The target was the damage-inducible protein DinB from an unclassified Flavihumibacter, or possibly one domain of it. Its site lay mainly on helices and their adjoining loops, where alanine, glycine, leucine and valine offered nonpolar surface among glutamates and glutamines.

Target sequence: MKQLLQDYATYHHWANQLLGQKIAEQDSALWTREIPVSFPSLHKTLTHIWDADRAWWNRLKKEPDTGPFPAFEGDIAEALGQLLVQNEQLIKWIADQEESQLNATLKYVNWKGIPFEQPIAHVLLHIFSHGSYHRGQLVNMLRALGVENIPQTDFIVWARMK

The starting design was a minibinder of 87 residues: GGDGDEDDEEAKEQAKPYIALSKRLIERSKKIIKSPKTSKKDKKELKKLLKKYKKAFEKAVKKGDPKKIKEAFYKLLELVTYFRAKQ

Backbone model:
Amino acid sequence: MKQLLQDYATYHHWANQLLGQKIAEQDSALWTREIPVSFPSLHKTLTHIWDADRAWWNRLKKEPDTGPFPAFEGDIAEALGQLLVQNEQLIKWIADQEESQLNATLKYVNWKGIPFEQPIAHVLLHIFSHGSYHRGQLVNMLRALGVENIPQTDFIVWARMK
Amino acid sequence: GGDGDEDDEEAKEQAKPYIALSKRLIERSKKIIKSPKTSKKDKKELKKLLKKYKKAFEKAVKKGDPKKIKEAFYKLLELVTYFRAKQ
Repeated sequence: MKQLLQDYATYHHWANQLLGQKIAEQDSALWTREIPVSFPSLHKTLTHIWDADRAWWNRLKKEPDTGPFPAFEGDIAEALGQLLVQNEQLIKWIADQEESQLNATLKYVNWKGIPFEQPIAHVLLHIFSHGSYHRGQLVNMLRALGVENIPQTDFIVWARMK
Repeated sequence: GGDGDEDDEEAKEQAKPYIALSKRLIERSKKIIKSPKTSKKDKKELKKLLKKYKKAFEKAVKKGDPKKIKEAFYKLLELVTYFRAKQ
């Protein structure tokens, strides 16, 4: 179990870096151009990945999650940079855990004050699957905006290079 | 195990994303300096720190040192984050 979680955390970082860099190199007007979907721009969708990851990371560290976060108004390179720093911290954190610690439960209270208890392994899988879901939306937005040469961020693409 | 020349080329390739992001953060810092939302005190401080951190970044890129490139990236990221929040 631990090795698979380490692999997926490394993939999550790689996929965020690869797709995020493609977005960051576009004209800044493209970052905020609206498309009628749940998170209606590249900027909003990328910052949502970071916000969700940040809340879960704070809970894993047993720190206040401080969400919901205010809308991020900074440059997309700043949001991507913060996300990549945190992804690296998560990789190191997983490597430092024993198998039994990854099977243990995380107790937390959501922003509505409702308590939850979840296996840490399920929290990690949620972080990774949530990232993959929204990266799929980013790919579709990039195509709708006419961006060419969009990188493939499928897990198996990363796994073949390993 | 590769030899030194091949390791240097791979290190430069691994550093490319951090180089690109650092260049973006440098440009963002310049925009913060020019913004009317940034106080005169913060403009002066940001100009001084940006000059220092940009020089360190350029030196790290010239050497192809991936650890130093990442360190320079983190400093530029910290710089932008701090001064943007003060606007």

The binder met the target with its first and third helices. A script chose the replacements, and each was compared with the baseline, the best design up to that step. All structures and binding outcomes here were computed, and none was measured in an experiment.

## Step 1: R84G

Arg84, in the binder's third helix, lay against the target's Glu78 and formed a salt bridge with it. Replacing it with glycine brought a large predicted loss of binding. The variant could not be placed confidently on the target. Glycine has no side chain to pair with a carboxylate and tends to loosen helices, so either effect may have contributed.

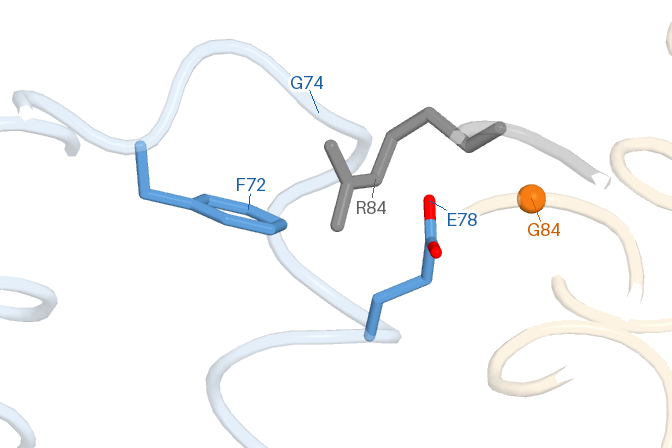
R84G near the target's Phe72, Gly74 and Glu78, with the old side chain in gray, the new residue in orange and target residues in blue. In every panel, a dashed line is a polar contact in that particular model; the text goes by what most predictions agree on, which may be fewer bonds.

## Step 2: Y18M

Methionine replaced Tyr18 of the binder's first helix, which had hydrogen-bonded to the target's Glu88. The design ranked worse. No reliable pose emerged, but methionine lacks a hydroxyl to donate that bond, a plausible reason for the loss.

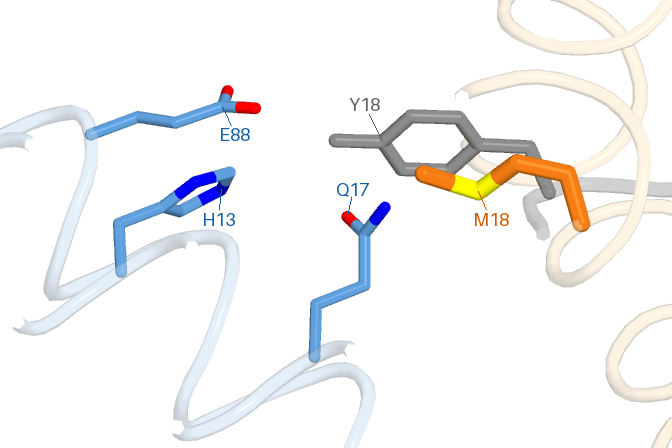
Y18M beside the target's His13, Gln17 and Glu88.

## Step 3: L25F

Leu25, farther along the first helix, rested on the target's Ala77. Phenylalanine in its place was predicted to strengthen binding, and L25F entered the baseline. The ring kept the contact with Ala77 and also reached Glu78. Elsewhere, the binder's Arg24 stopped packing against the target's Glu25, and the binder's Arg28 left the target's Asp75. Broader coverage around the small alanine probably outweighed these losses.

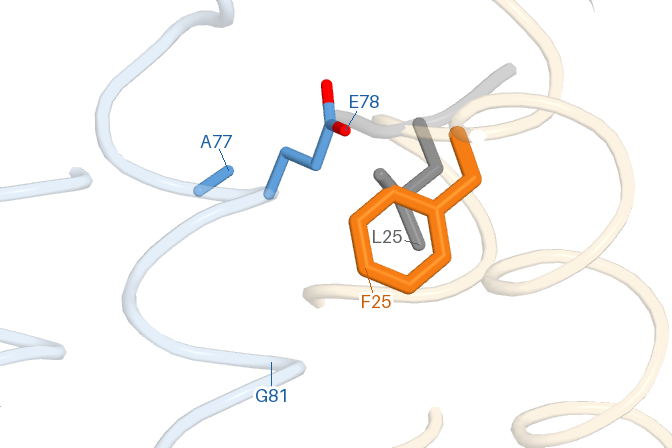
L25F with the target's Ala77, Glu78 and Gly81.

## Step 4: P17Q

In the baseline, Pro17 of the first helix touched the target's Gln17 and Gln21. With glutamine at this position, predicted affinity was much lower. The new side chain still met Gln17 but no longer Gln21. The compact proline ring may have fitted against this pair better than a flexible polar chain could.

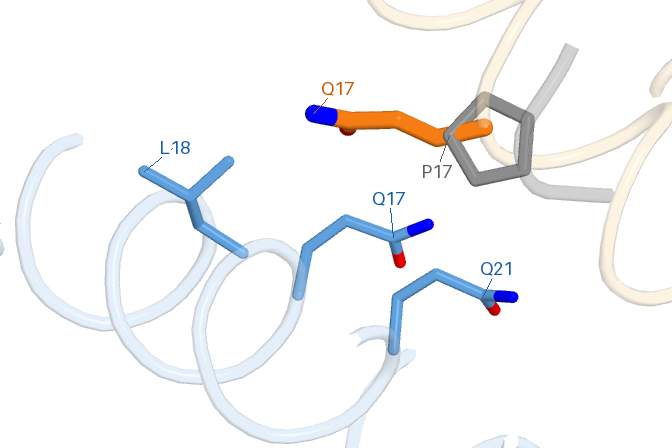
P17Q facing the target's Gln17, Leu18 and Gln21.

## Step 5: R84K

Lysine was substituted for the binder's Arg84, which now lay along the target's loop residues Glu73 and Gly74 while keeping its salt bridge to Glu78. The variant ranked far worse. Its placement was uncertain, suggesting that positive charge alone could not stand in for arginine's reach and flat guanidinium group.

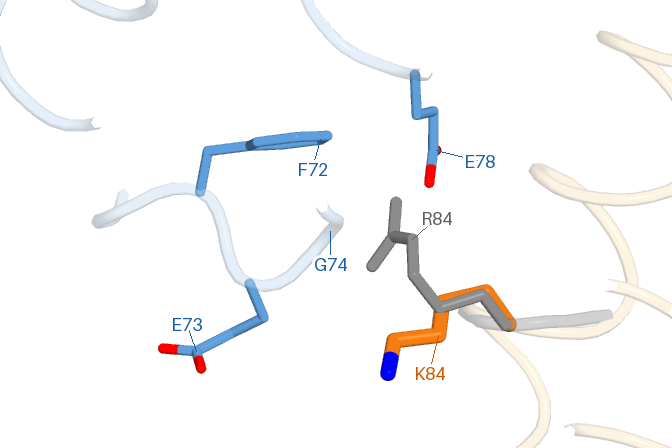
R84K laid onto the earlier design's pose, with the target's Phe72, Glu73, Gly74 and Glu78.

## Step 6: R84N

The same arginine, in contact with the target's Glu73, Gly74 and Glu78, was changed to asparagine. This was predicted to weaken binding greatly, and the modelled complex was unreliable. Asparagine can form hydrogen bonds, but it is neutral and was probably too short to span the loop and the glutamate.

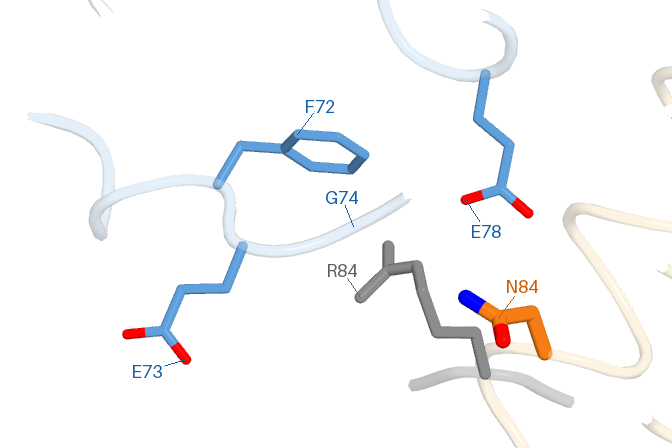
R84N near the target's Phe72, Glu73, Gly74 and Glu78.

## Step 7: R84S

Serine next took the place of Arg84, the binder's partner for Glu78 and the nearby target loop. A large predicted loss followed. There was no dependable pose to inspect, though a small hydroxyl group would presumably supply neither the ion pair nor the packing of a long side chain.

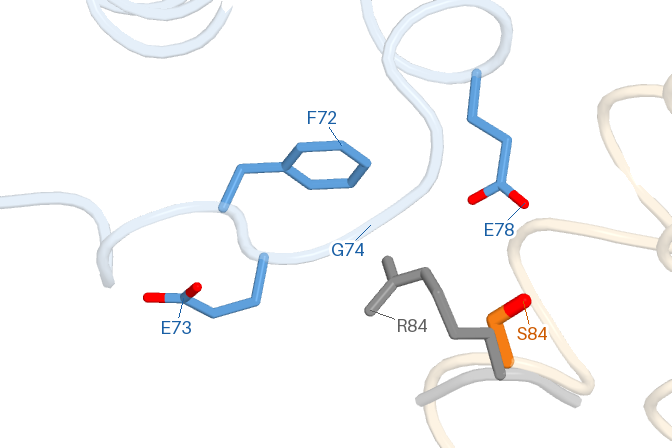
R84S with the target's Glu78 and loop residues Phe72, Glu73 and Gly74.

## Step 8: P17E

The binder's Pro17, seated against the target's Gln17 and Gln21, became glutamate. Predicted affinity fell sharply, and the binder's position was left in doubt. As with glutamine, a longer polar chain may have spoiled a close fit, and its negative charge may also have suited the acidic site poorly.

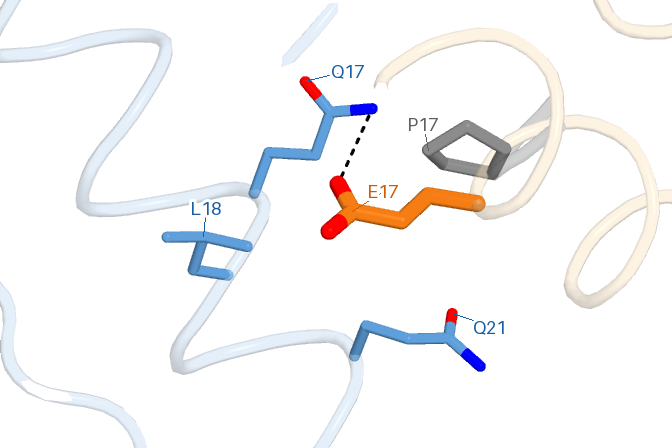
P17E beside the target's Gln17, Leu18 and Gln21.

## Step 9: E9Q

Glu9, early in the binder's first helix, made no lasting contact with the target. Its replacement by glutamine ranked better and joined L25F in the baseline. Gln9 had no steady partner either, so the contacts did not explain the gain. Reduced long-range repulsion from the acidic site was one possibility.

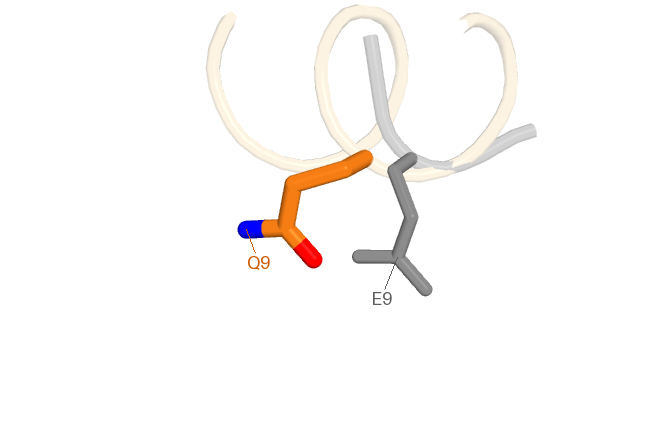
E9Q on the binder, with no target residue near enough to be drawn.

## Step 10: R24I

Isoleucine replaced Arg24 of the first helix, which had hydrogen-bonded to the backbone of the target's Ala24 and leaned on its Ala77. The result was a large predicted loss. Ile24 retained the Ala77 contact but lost the hydrogen bond, while the binder's Arg28 gained packing and a salt bridge with the target's Asp75. That new pair apparently could not compensate for an anchor to the target's backbone.

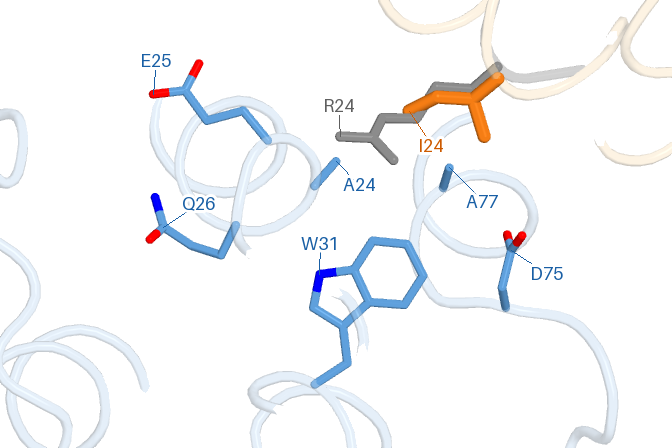
R24I among the target's Ala24, Glu25, Gln26, Trp31, Asp75 and Ala77.

## Step 11: L77M

Leu77 of the binder's third helix sat over the target's Gly81, between Glu78 and Gln82. With methionine there, the design ranked far worse. No trustworthy arrangement of the complex was found. Since both residues are nonpolar, the branched shape of leucine probably mattered in filling the hollow that a glycine leaves on a helix.

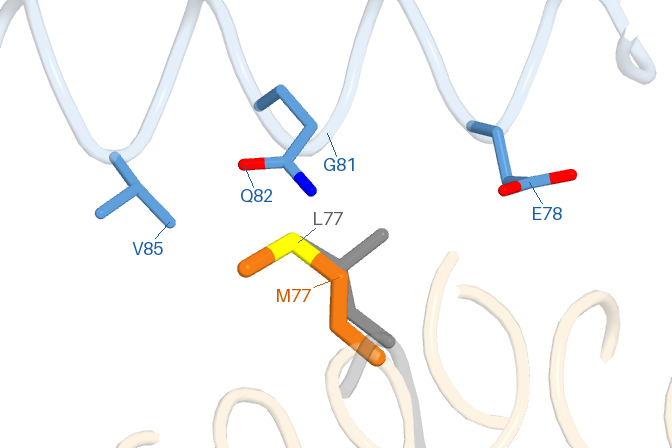
L77M against the target's Glu78, Gly81, Gln82 and Val85.

## Step 12: L77S

That leucine, covering the target's Glu78, Gly81 and Gln82, was then exchanged for serine. Binding was predicted to be much weaker, again without a convincing pose. A small polar side chain would probably have left the space above Gly81 unfilled.

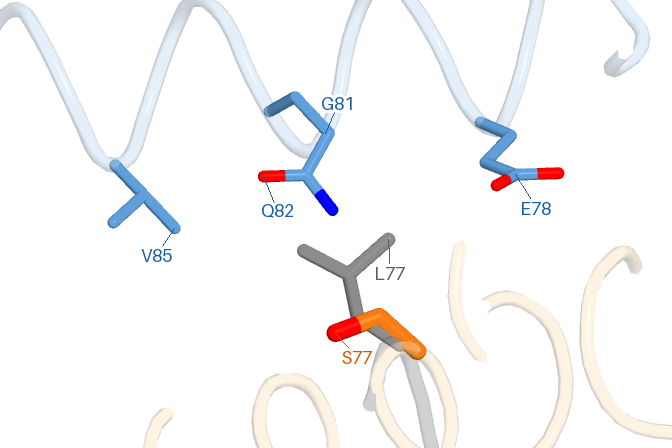
L77S laid onto the earlier design's pose, with the target's Glu78, Gly81, Gln82 and Val85.

## Step 13: A20V

Ala20 of the first helix only grazed the target's Gln21. Replacing it with valine produced a large predicted gain, and A20V was carried forward with L25F and E9Q.

Val20 packed against the target's Gln21, Ala24 and Glu25. Nearby binder residues also gained target contacts: Lys16 met Gln21, Tyr18 hydrogen-bonded to Gln17, and Arg24 bonded to the backbone of Gln26. The binder's Phe25, however, lost its contact with the target's Glu78. Valine's added methyl groups probably filled a gap and helped the first helix settle along the target.

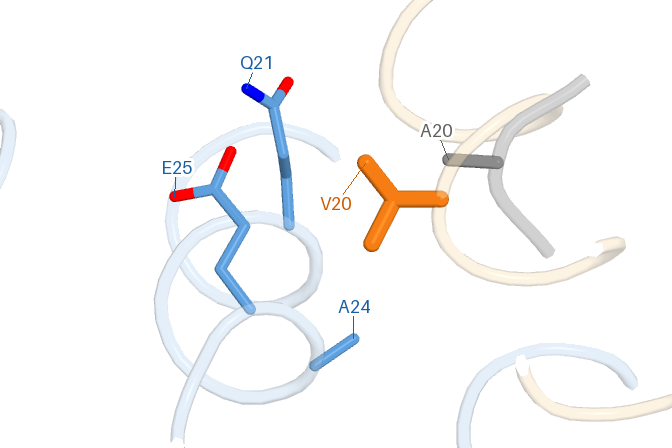
A20V facing the target's Gln21, Ala24 and Glu25.

## Step 14: Q14G

Glycine replaced Gln14, a first-helix residue that just brushed the target's Gln17. Predicted affinity was essentially unchanged, and the baseline kept its glutamine. Gly14 made no persistent target contact, and the original side chain had apparently contributed little.

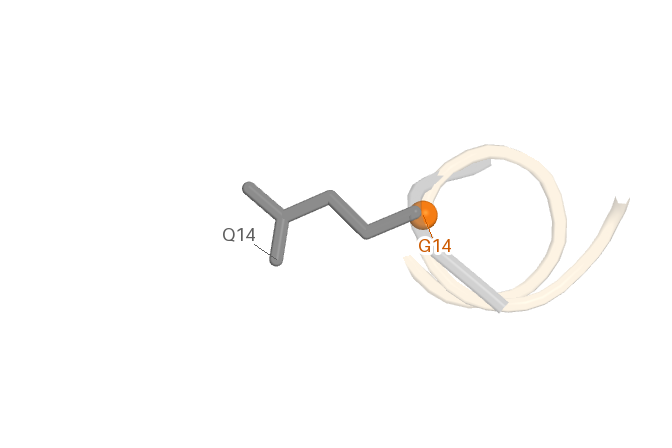
Q14G on the binder, with no target residue close enough to appear.

## Step 15: R84Y

The binder's Arg84 now touched the target's Phe72 and Gly74 as well as its salt-bridge partner, Glu78. Tyrosine in its place ranked far worse. The binding mode could not be established, but a large, flat side chain seemed insufficient without the positive charge.

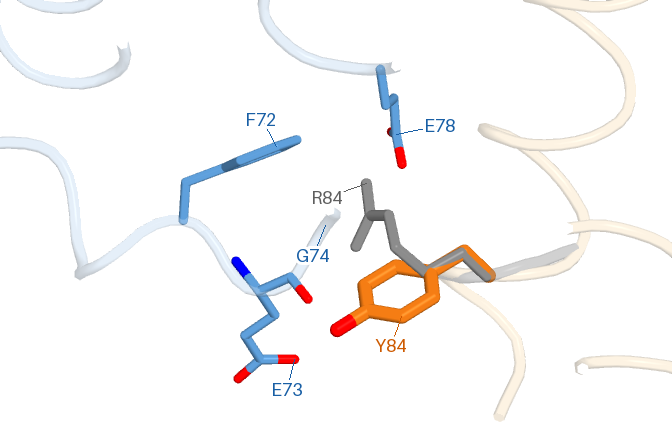
R84Y laid onto the earlier design's pose, near the target's Phe72, Glu73, Gly74 and Glu78.

## Step 16: R84K

Lysine was tried again, now on the baseline where Arg84 met the target's Phe72, Gly74 and Glu78. The replacement was predicted to weaken binding greatly. Lys84 kept the Gly74 contact and the salt bridge to Glu78, but did not touch Phe72. The ion pair alone therefore appeared inadequate, perhaps because arginine also offered broader packing and a better hydrogen-bond geometry.

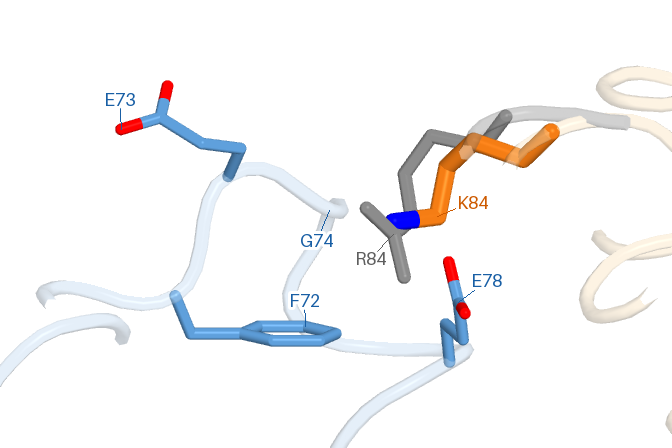
R84K beside the target's Phe72, Glu73, Gly74 and Glu78.

## The resulting design

The best design carried E9Q, A20V and L25F. It ranked far better than the start, and its interface was predicted with confidence.

Final sequence: GGDGDEDDQEAKEQAKPYIVLSKRFIERSKKIIKSPKTSKKDKKELKKLLKKYKKAFEKAVKKGDPKKIKEAFYKLLELVTYFRAKQ

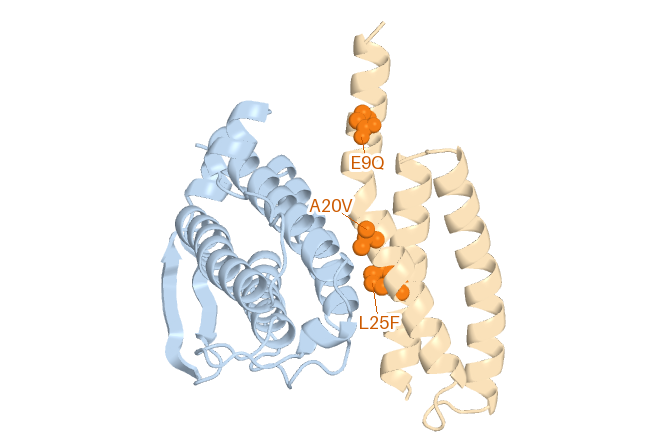
The whole final complex, with the target in pale blue, the binder in pale orange and the side chains changed by E9Q, A20V and L25F as orange spheres.

On the binder's third helix, the predictions favored arginine at position 84, pairing with the target's Glu78 while lying along the neighboring loop, and leucine at position 77, over the target's Gly81. The binder's Lys70, Phe73, Tyr74 and Thr81 completed this face in the model, but were never varied.

On the first helix, they favored nonpolar side chains that fitted the target closely: proline at position 17 against Gln17 and Gln21, valine at 20 against Gln21, Ala24 and Glu25, and phenylalanine at 25 on Ala77, beside the binder's untested Leu21. Hydrogen-bond donors were preferred at position 18, where tyrosine reached the target's His13, Gln17 and Glu88, and at 24, where arginine reached the target's backbone. Away from the interface, glutamine ranked above glutamate at position 9.

The predictions argued against long polar residues at binder position 17, against trading the donors at 18 and 24 for nonpolar groups, and against every alternative tried at 77 and 84. At those two positions, even the conservative choices of methionine for leucine and lysine for arginine brought large predicted losses.